An antibody Fv against the archaeal sulfurtransferase TusA

The starting design was an antibody Fv modelled against the helical face of TusA, a sulfurtransferase from Archaea. All structures and outcomes here were computed, and none has been checked by experiment.

Target: MEKLDVRGKVCPLPLFYAKRKISEMEPGEELEVITDDQTAKETIPKWSKIHDQEVVSIEDEDDFIRIRIRKRK

Starting design: VH: EVQLQESGAELVRPGTSVKMSCKAAGYTFTSYDIGWVKQRPGHGLEWIGDIYPGTGSTNYNEKFKGKATLTADTSSSTAYMQLSSLTSEDSALYYCARDDEYSTDAYDYWGQGTLVTVSA VL: DIVMTQSPASLSASVGETVTITCRASENISFMLTWYQQKQGKSPQLLVYNAGFLDEGVPSRFSGSGSGTQFSLKINSLQPEDFGSYYCQHGWDLPFTFGTGTKLEIK

Folding the sequences together gives this model.
Amino acid sequence: MEKLDVRGKVCPLPLFYAKRKISEMEPGEELEVITDDQTAKETIPKWSKIHDQEVVSIEDEDDFIRIRIRKRK
Amino acid sequence: EVQLQESGAELVRPGTSVKMSCKAAGYTFTSYDIGWVKQRPGHGLEWIGDIYPGTGSTNYNEKFKGKATLTADTSSSTAYMQLSSLTSEDSALYYCARDDEYSTDAYDYWGQGTLVTVSA
Amino acid sequence: DIVMTQSPASLSASVGETVTITCRASENISFMLTWYQQKQGKSPQLLVYNAGFLDEGVPSRFSGSGSGTQFSLKINSLQPEDFGSYYCQHGWDLPFTFGTGTKLEIK
């Protein structure tokens, strides 16, 4: 599983970093994104679904959000 | 350089079908979505749908389901759109465009358009 | 479907003037807003992506702004080549609808 910690980054940077990381991955690989940006909680899953990636989970923690994406294409 | 070359103008009768092409050059065809956009004189732009040639996966605007069929041939780097059951409402200029989803999330290169005229 | 409404529908301006075109979304689309320019008889061309980022080679007199439901494209010091039509498009959800368009004409 690939990991990306973008805490401290704000919109649109969490999405930009997530897209770059996913573009470097092979289909079937998973990415875990850690963010404290509430906009990213919506934009990263939305972007992933629109572009045929799998949103595995979105988990709210006290101080951050954990988003897991599986590359499909 | 990236190029999308669309097929030539079509003059067709109502009730028939037409299939237009969009030949890609200058980039890895299988790695970018190709979108299709309708433009009628005086009627802005309408999104028809898209296709990812790497898998053949498609999305359609519900308005165009049953009207448009999107396909791609990876061996010739060509995307296709077929319009069926043509009416005068289908007379329009049709563009193909490349979506750079990992960067701009926008149509960064467009074909020159295929004019379809449906005459009674 | 998300409805994208542009204002004004048409605009007359002189070379050297500054103009602003707006685009309103019927629902929150975050920053997923693109601006295209279409010159008479030509295909659309990408100007601005993700609300405020200029595409490669676009002059700095263009700027985009906004988020949520309200977006603007500003053109400082209009040049002869800037006249034509402008369209916004959202990338938030399917279908990816375009704005109603703004025609910018020379006064």

Numbering runs sequentially along each chain. Antibody residues are marked heavy or light, and unmarked residues belong to the target. The heavy CDR3 loop lay across Lys19, Trp47 and His51, while the other heavy loops reached Asp52 and the terminal Lys73. The light chain covered Pro12, Leu15 and Phe16 on one helix and the stretch from Glu42 to Ile50 on another.

The first candidate, heavy D105E, lengthened a CDR3 aspartate that hydrogen-bonded to Trp47 and His51. Swapping it in gave a weaker predicted binder. The glutamate kept the bond to Trp47 and formed a salt bridge with Lys19, but lost His51. The shorter aspartate probably placed its carboxylate better between the two rings.

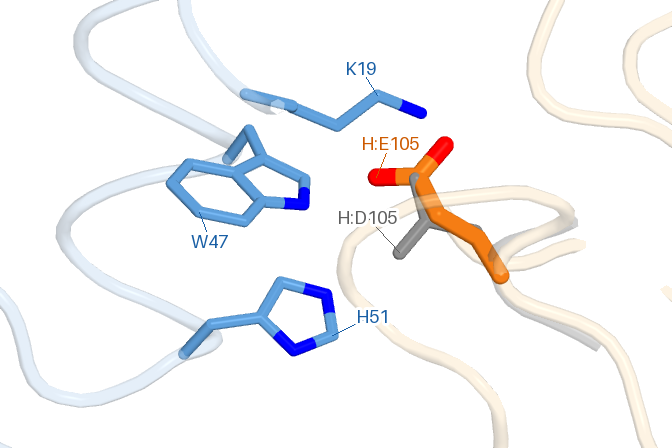
Heavy D105E beside Lys19, Trp47 and His51, with the old side chain gray, the new one orange and target residues blue. The close-ups each come from a single predicted structure, whose polar contacts are dashed; the description keeps to bonds found in a majority of the models.

Heavy Y102S was combined with light F53M/F96V. Heavy Tyr102 had rested against Lys19, Ile22, Ser23 and Trp47 and hydrogen-bonded to Gln53; light Phe53 had covered Pro12 and Phe16, and light Phe96 had met Ile50. The prediction was a large regression from the starting design. The serine only grazed the target, and neither new light residue held a steady contact. Lost aromatic packing was the likely cause, though no single ring could be blamed.

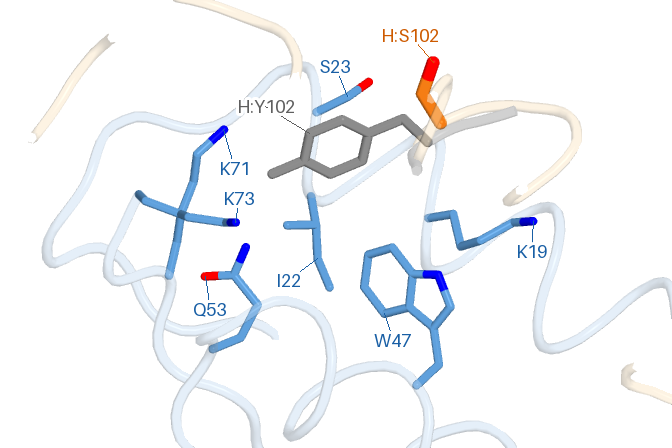
Heavy Y102S with Lys19, Ile22, Ser23, Trp47 and Gln53.

Heavy Y52F removed the hydroxyl from a CDR2 ring lying against Lys73. The substitution left predicted binding essentially unchanged. Phenylalanine made the same contact, suggesting that the hydroxyl added little.

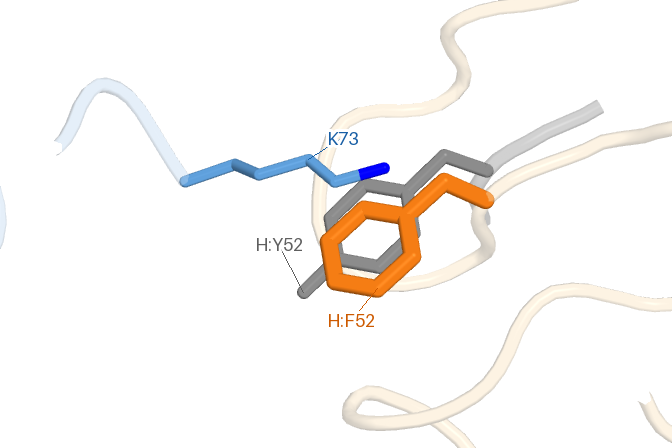
Heavy Y52F beside Lys73.

Light F96E put an acid in place of the CDR3 ring that touched Ile50. With it swapped in, the Fv was predicted to bind much as before. The glutamate scarcely reached Ile50, so that hydrophobic contact was apparently dispensable.

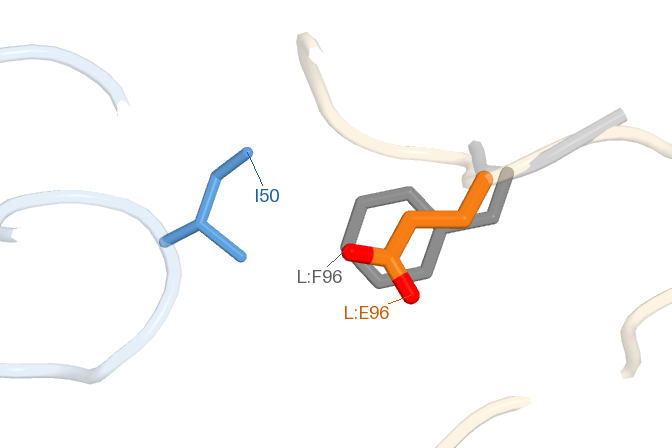
Light F96E beside Ile50.

Light D93P replaced a CDR3 aspartate that lay against Lys46 and formed a salt bridge with it. The computed result fell far below the starting design. Proline merely brushed Ile50, and light Met32 lost its contact with Thr43. Besides offering lysine no polar partner, proline restricts the backbone and may have strained the loop.

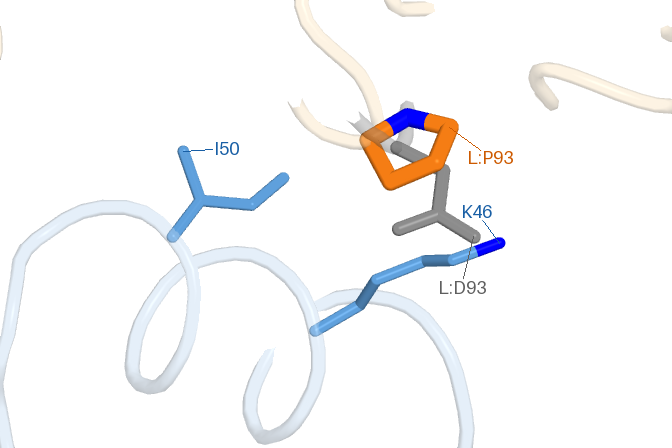
Light D93P with Lys46 and Ile50.

Light S30K lengthened a CDR1 serine that hardly reached Thr39 and Thr43. It strengthened predicted binding and was carried forward as the best design so far. The lysine lay along Glu42 and Thr43 and formed a salt bridge with Glu42. Its length and charge apparently put an underused patch of helix to work.

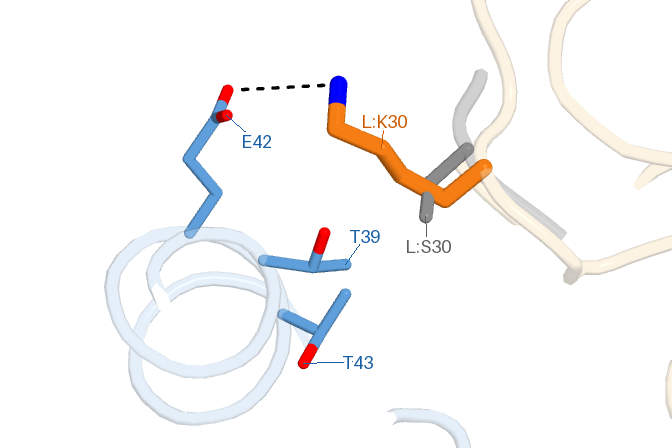
Light S30K with Thr39, Glu42 and Thr43.

The next candidate joined heavy Y52V/S103G with light F31A. Heavy Tyr52 had touched Lys73, heavy Ser103 had made a backbone hydrogen bond with Lys19, and light Phe31 had covered Cys11, Pro12, Leu15 and Thr43. Swapping in the smaller residues gave a much weaker predicted binder. The pose shifted, the valine lost Lys73, the alanine only grazed Cys11, and the glycine made a backbone bond with Trp47 instead. Removing bulk from both chains probably unseated the Fv, but the individual effects could not be separated.

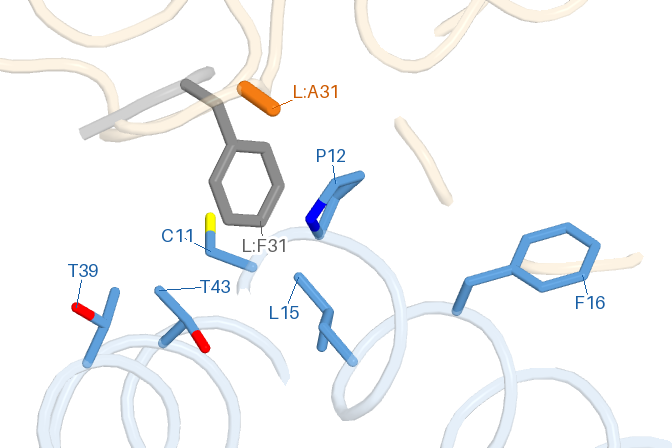
Light F31A with Cys11, Pro12, Leu15 and Thr43.

Heavy E101P/D105S removed two CDR3 acids. Heavy Glu101 had made a backbone hydrogen bond with Trp47, leaned on His51 and paired with Lys73, while heavy Asp105 had bonded to Trp47 and His51. The prediction was a regression from the best design so far. Proline kept the Trp47 and His51 contacts without the salt bridge, and serine bonded to Lys19 instead of the rings. The loss of the aspartate's bonds was a plausible cause, although the proline may have contributed.

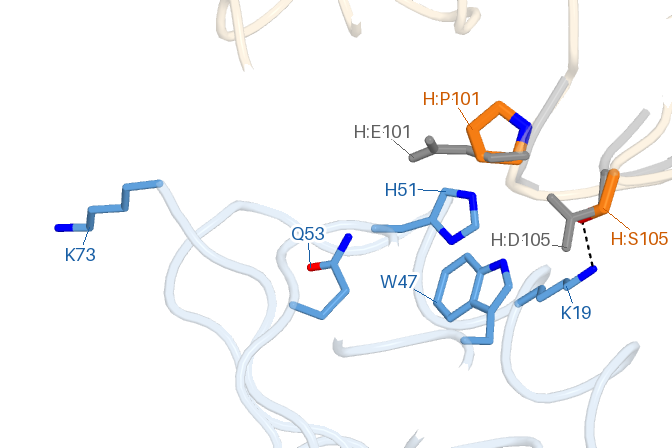
Heavy E101P/D105S with Lys19, Trp47, His51 and Lys73.

Heavy D33N and light D93N turned two acids into amides. The first by now barely reached His51 and Lys73, and the second still paired with Lys46. Together they left predicted binding about the same. Heavy Asn33 remained peripheral and light Asn93 hydrogen-bonded to Lys46, while light Asn50 and light Phe53 slipped off Phe16. A neutral polar partner seemed enough for Lys46, so the earlier proline had probably cost more than a charge.

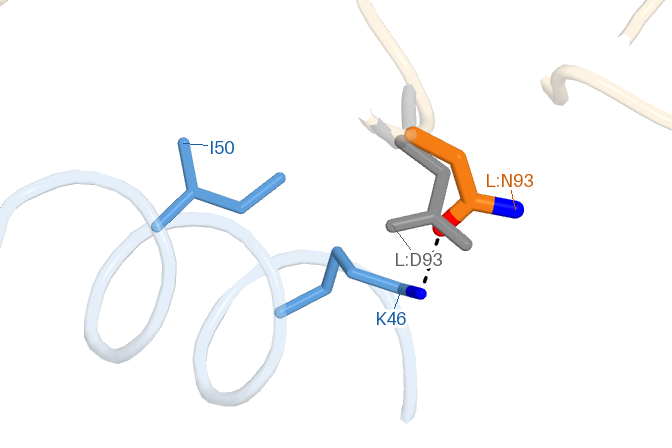
Light D93N with Lys46 and Ile50.

Light W92G removed a CDR3 indole that spanned Glu42, Thr43 and Lys46. With glycine swapped in, the Fv was predicted to bind far more weakly. The position kept only glancing contact with Lys46 and Ile50, and heavy Asp105 lost its bond to Trp47. The broad ring probably both covered the helix and steadied the surrounding interface.

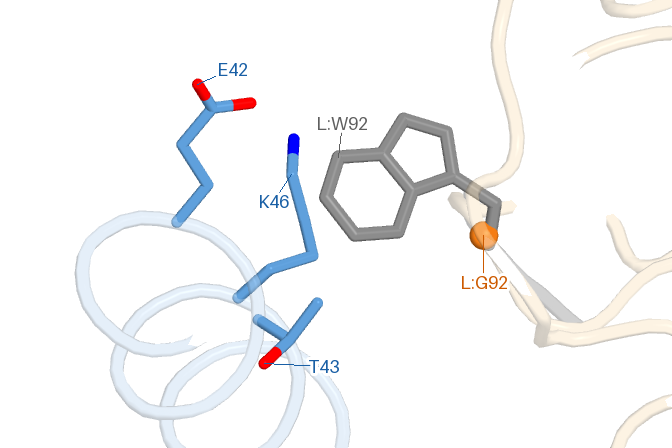
Light W92G with Glu42, Thr43 and Lys46.

Heavy Y102S was next paired with light F31G/F53L. This replaced the heavy ring lying among Lys19, Ile22, Ser23 and Trp47, and the light rings over the patch from Cys11 to Phe16. The computed outcome was a steep decline from the best design so far. The serine made a backbone hydrogen bond with Arg20, the glycine barely met Pro12, and the leucine found no steady partner. Scattered new contacts elsewhere apparently could not replace the combined aromatic surface.

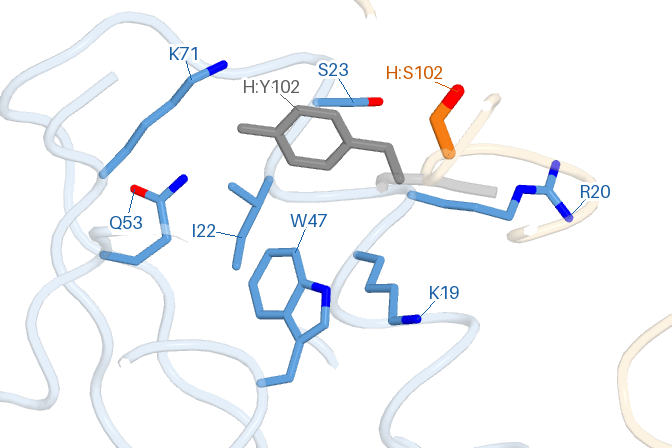
Heavy Y102S with Lys19, Arg20, Ile22, Ser23 and Trp47.

Light F31N/W92R/F96P replaced the rings facing the Pro12 patch, the Thr43 region and Ile50, respectively. These substitutions greatly weakened predicted binding. No reliable pose emerged, so contacts could not explain the result, although the loss of light Trp92 had already proved costly alone.

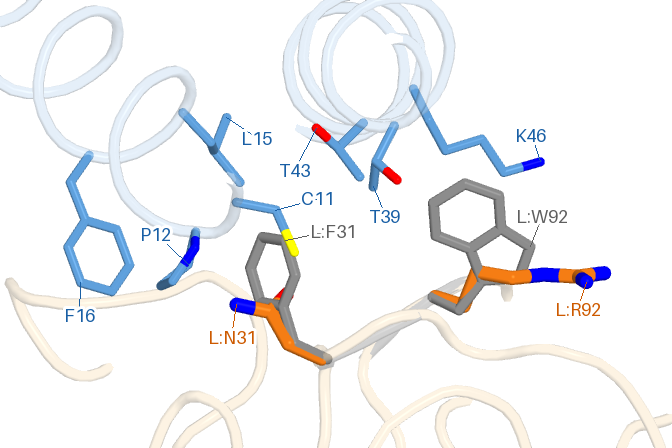
Light F31N/W92R laid onto the earlier design's pose, with Pro12, Leu15, Thr43 and Lys46.

Heavy D105Q exchanged the aspartate bonded to Trp47 and His51 for a longer, neutral amide. Swapping it in gave a far weaker predicted binder. The glutamine held no steady contact, the pose shifted, and heavy Glu101 lost its hold on Trp47 and His51. Taken with the milder loss for glutamate, this suggested that both length and charge mattered here.

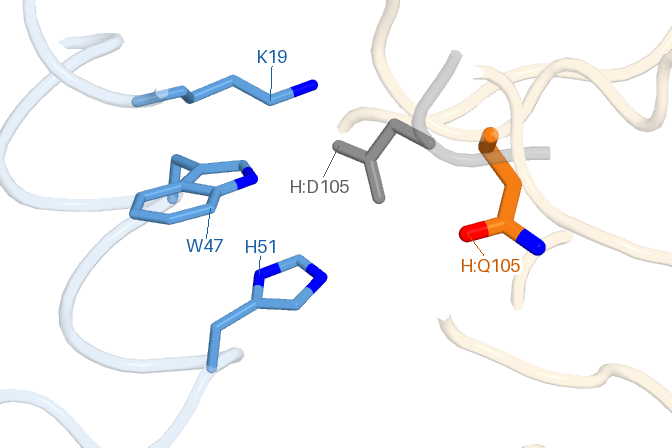
Heavy D105Q with Lys19, Trp47 and His51.

Heavy D99L/E101M made two CDR3 acids hydrophobic. Heavy Asp99 had only brushed His51, whereas heavy Glu101 had engaged Trp47, His51 and Lys73. The prediction was an improvement, and this candidate became the best design so far. Leucine remained marginal, but methionine kept the backbone bond and nestled against Trp47, His51 and Lys73. Heavy Tyr102 also reached Lys73. Nonpolar packing may have outweighed the lost salt bridge, though neither substitution was tested alone.

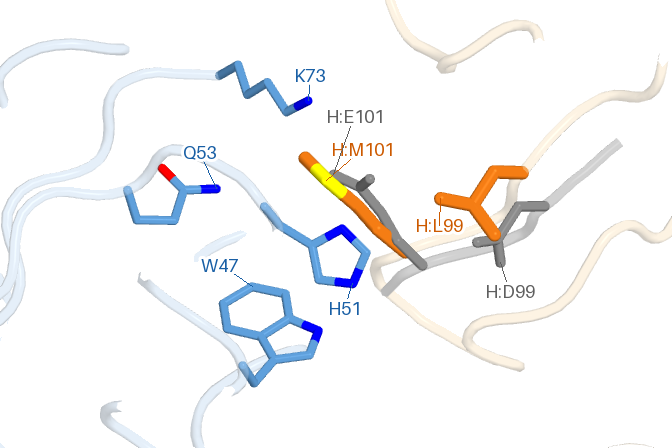
Heavy D99L/E101M with Trp47, His51 and Lys73.

Heavy Y52F/D105S altered the ring against Lys73 and the aspartate, which now paired with Lys19 and bonded to Trp47. The pair sharply weakened predicted binding. Serine kept only a hydrogen bond to Lys19, and both heavy Phe52 and heavy Tyr102 lost Lys73. Since heavy Y52F had been neutral in an earlier background, the serine was the likelier cause, though it was not isolated.

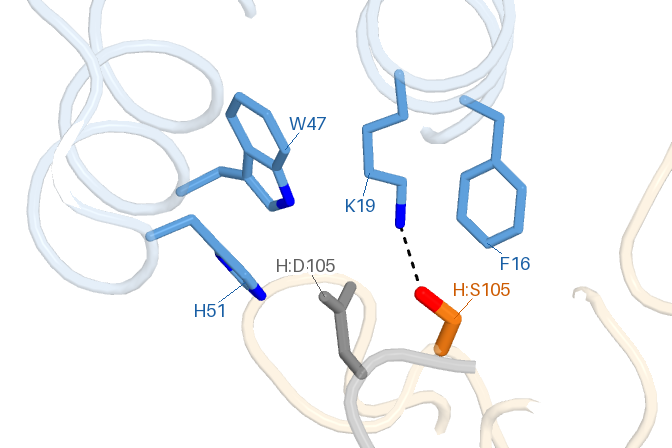
Heavy D105S with Phe16, Lys19, Trp47 and His51.

Heavy N59Y/S103D was combined with light K30Y. Heavy Asn59 had barely reached Ile50 and Asp52, heavy Ser103 had its backbone bond with Lys19, and light Lys30 had lain on Glu42 and Thr43. Swapping these in gave a stronger predicted binder, and they were carried forward. Heavy Tyr59 rested on Asp52 and hydrogen-bonded to it and to Lys73, while heavy Asp103 preserved the backbone bond. Light Tyr30 gave up the salt bridge but covered Thr39, Glu42 and Thr43. Wider coverage at both edges plausibly helped, though the credit could not be divided.

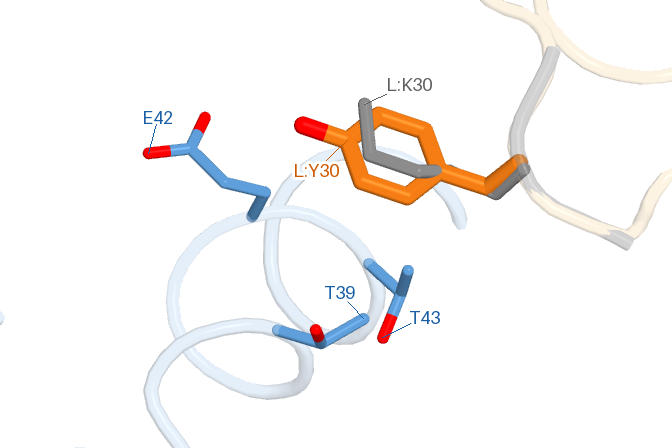
Light K30Y with Thr39, Glu42 and Thr43.

Heavy Y52D and light Y30G replaced the ring against Lys73 and the ring over Thr39, Glu42 and Thr43. The prediction was a large regression from the best design so far. The aspartate formed a salt bridge with Lys73, but heavy Tyr59 and heavy Tyr102 lost their contacts with that lysine, and the glycine held nothing steadily. The new charge pair apparently could not make up for the missing rings.

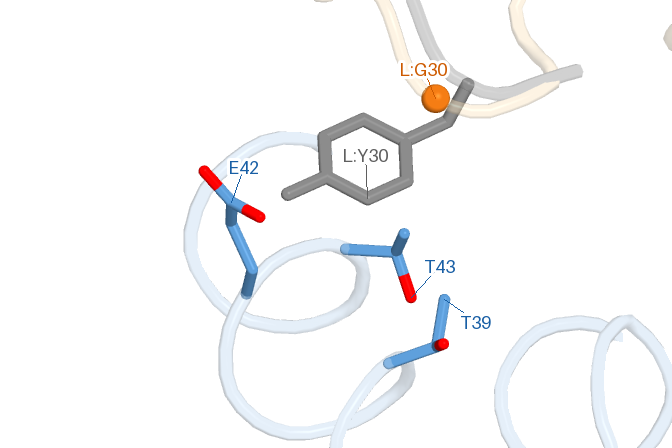
Light Y30G with Thr39, Glu42 and Thr43.

The best design overall carried heavy N59Y/D99L/E101M/S103D and light S30Y. It had a confidently modelled interface and was predicted to bind far better than the starting design.

Final design: VH: EVQLQESGAELVRPGTSVKMSCKAAGYTFTSYDIGWVKQRPGHGLEWIGDIYPGTGSTYYNEKFKGKATLTADTSSSTAYMQLSSLTSEDSALYYCARLDMYDTDAYDYWGQGTLVTVSA VL: DIVMTQSPASLSASVGETVTITCRASENIYFMLTWYQQKQGKSPQLLVYNAGFLDEGVPSRFSGSGSGTQFSLKINSLQPEDFGSYYCQHGWDLPFTFGTGTKLEIK

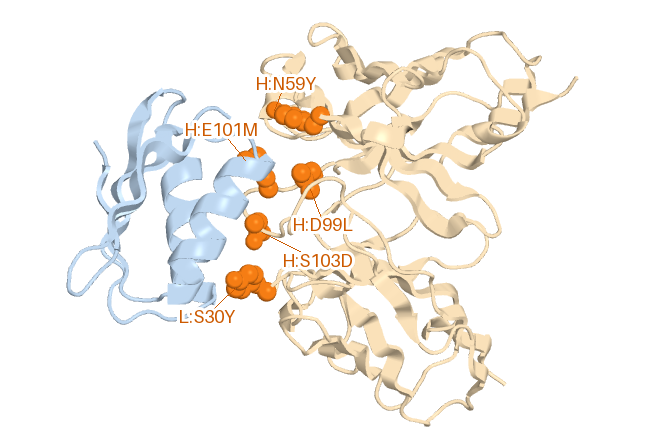
The final complex, with the target pale blue, the binder pale orange and side chains that differ from the start shown as orange spheres.

For this target, the predictions favored a short acid surrounded by broad packing surfaces. Aspartate at heavy 105 served Lys19, Trp47 and His51, and tryptophan at light 92 covered Thr43 and Lys46; each had direct support from single substitutions. Combined changes pointed to tyrosine at heavy 102 between the helices, phenylalanine at light 31 and light 53 over the patch around Pro12 and Phe16, and methionine at heavy 101 against Trp47 and His51. At the edges, the predictions favored a long or aromatic residue at light 30, aspartate or asparagine at light 93, and rings at heavy 52 and heavy 59 near Lys73 and Asp52, while light 96 tolerated losing its ring. They disfavored lengthening or neutralizing heavy Asp105, placing proline at light 93, and shrinking the main aromatic contacts. A new salt bridge was no guarantee of better predicted binding when it came at the expense of existing contacts.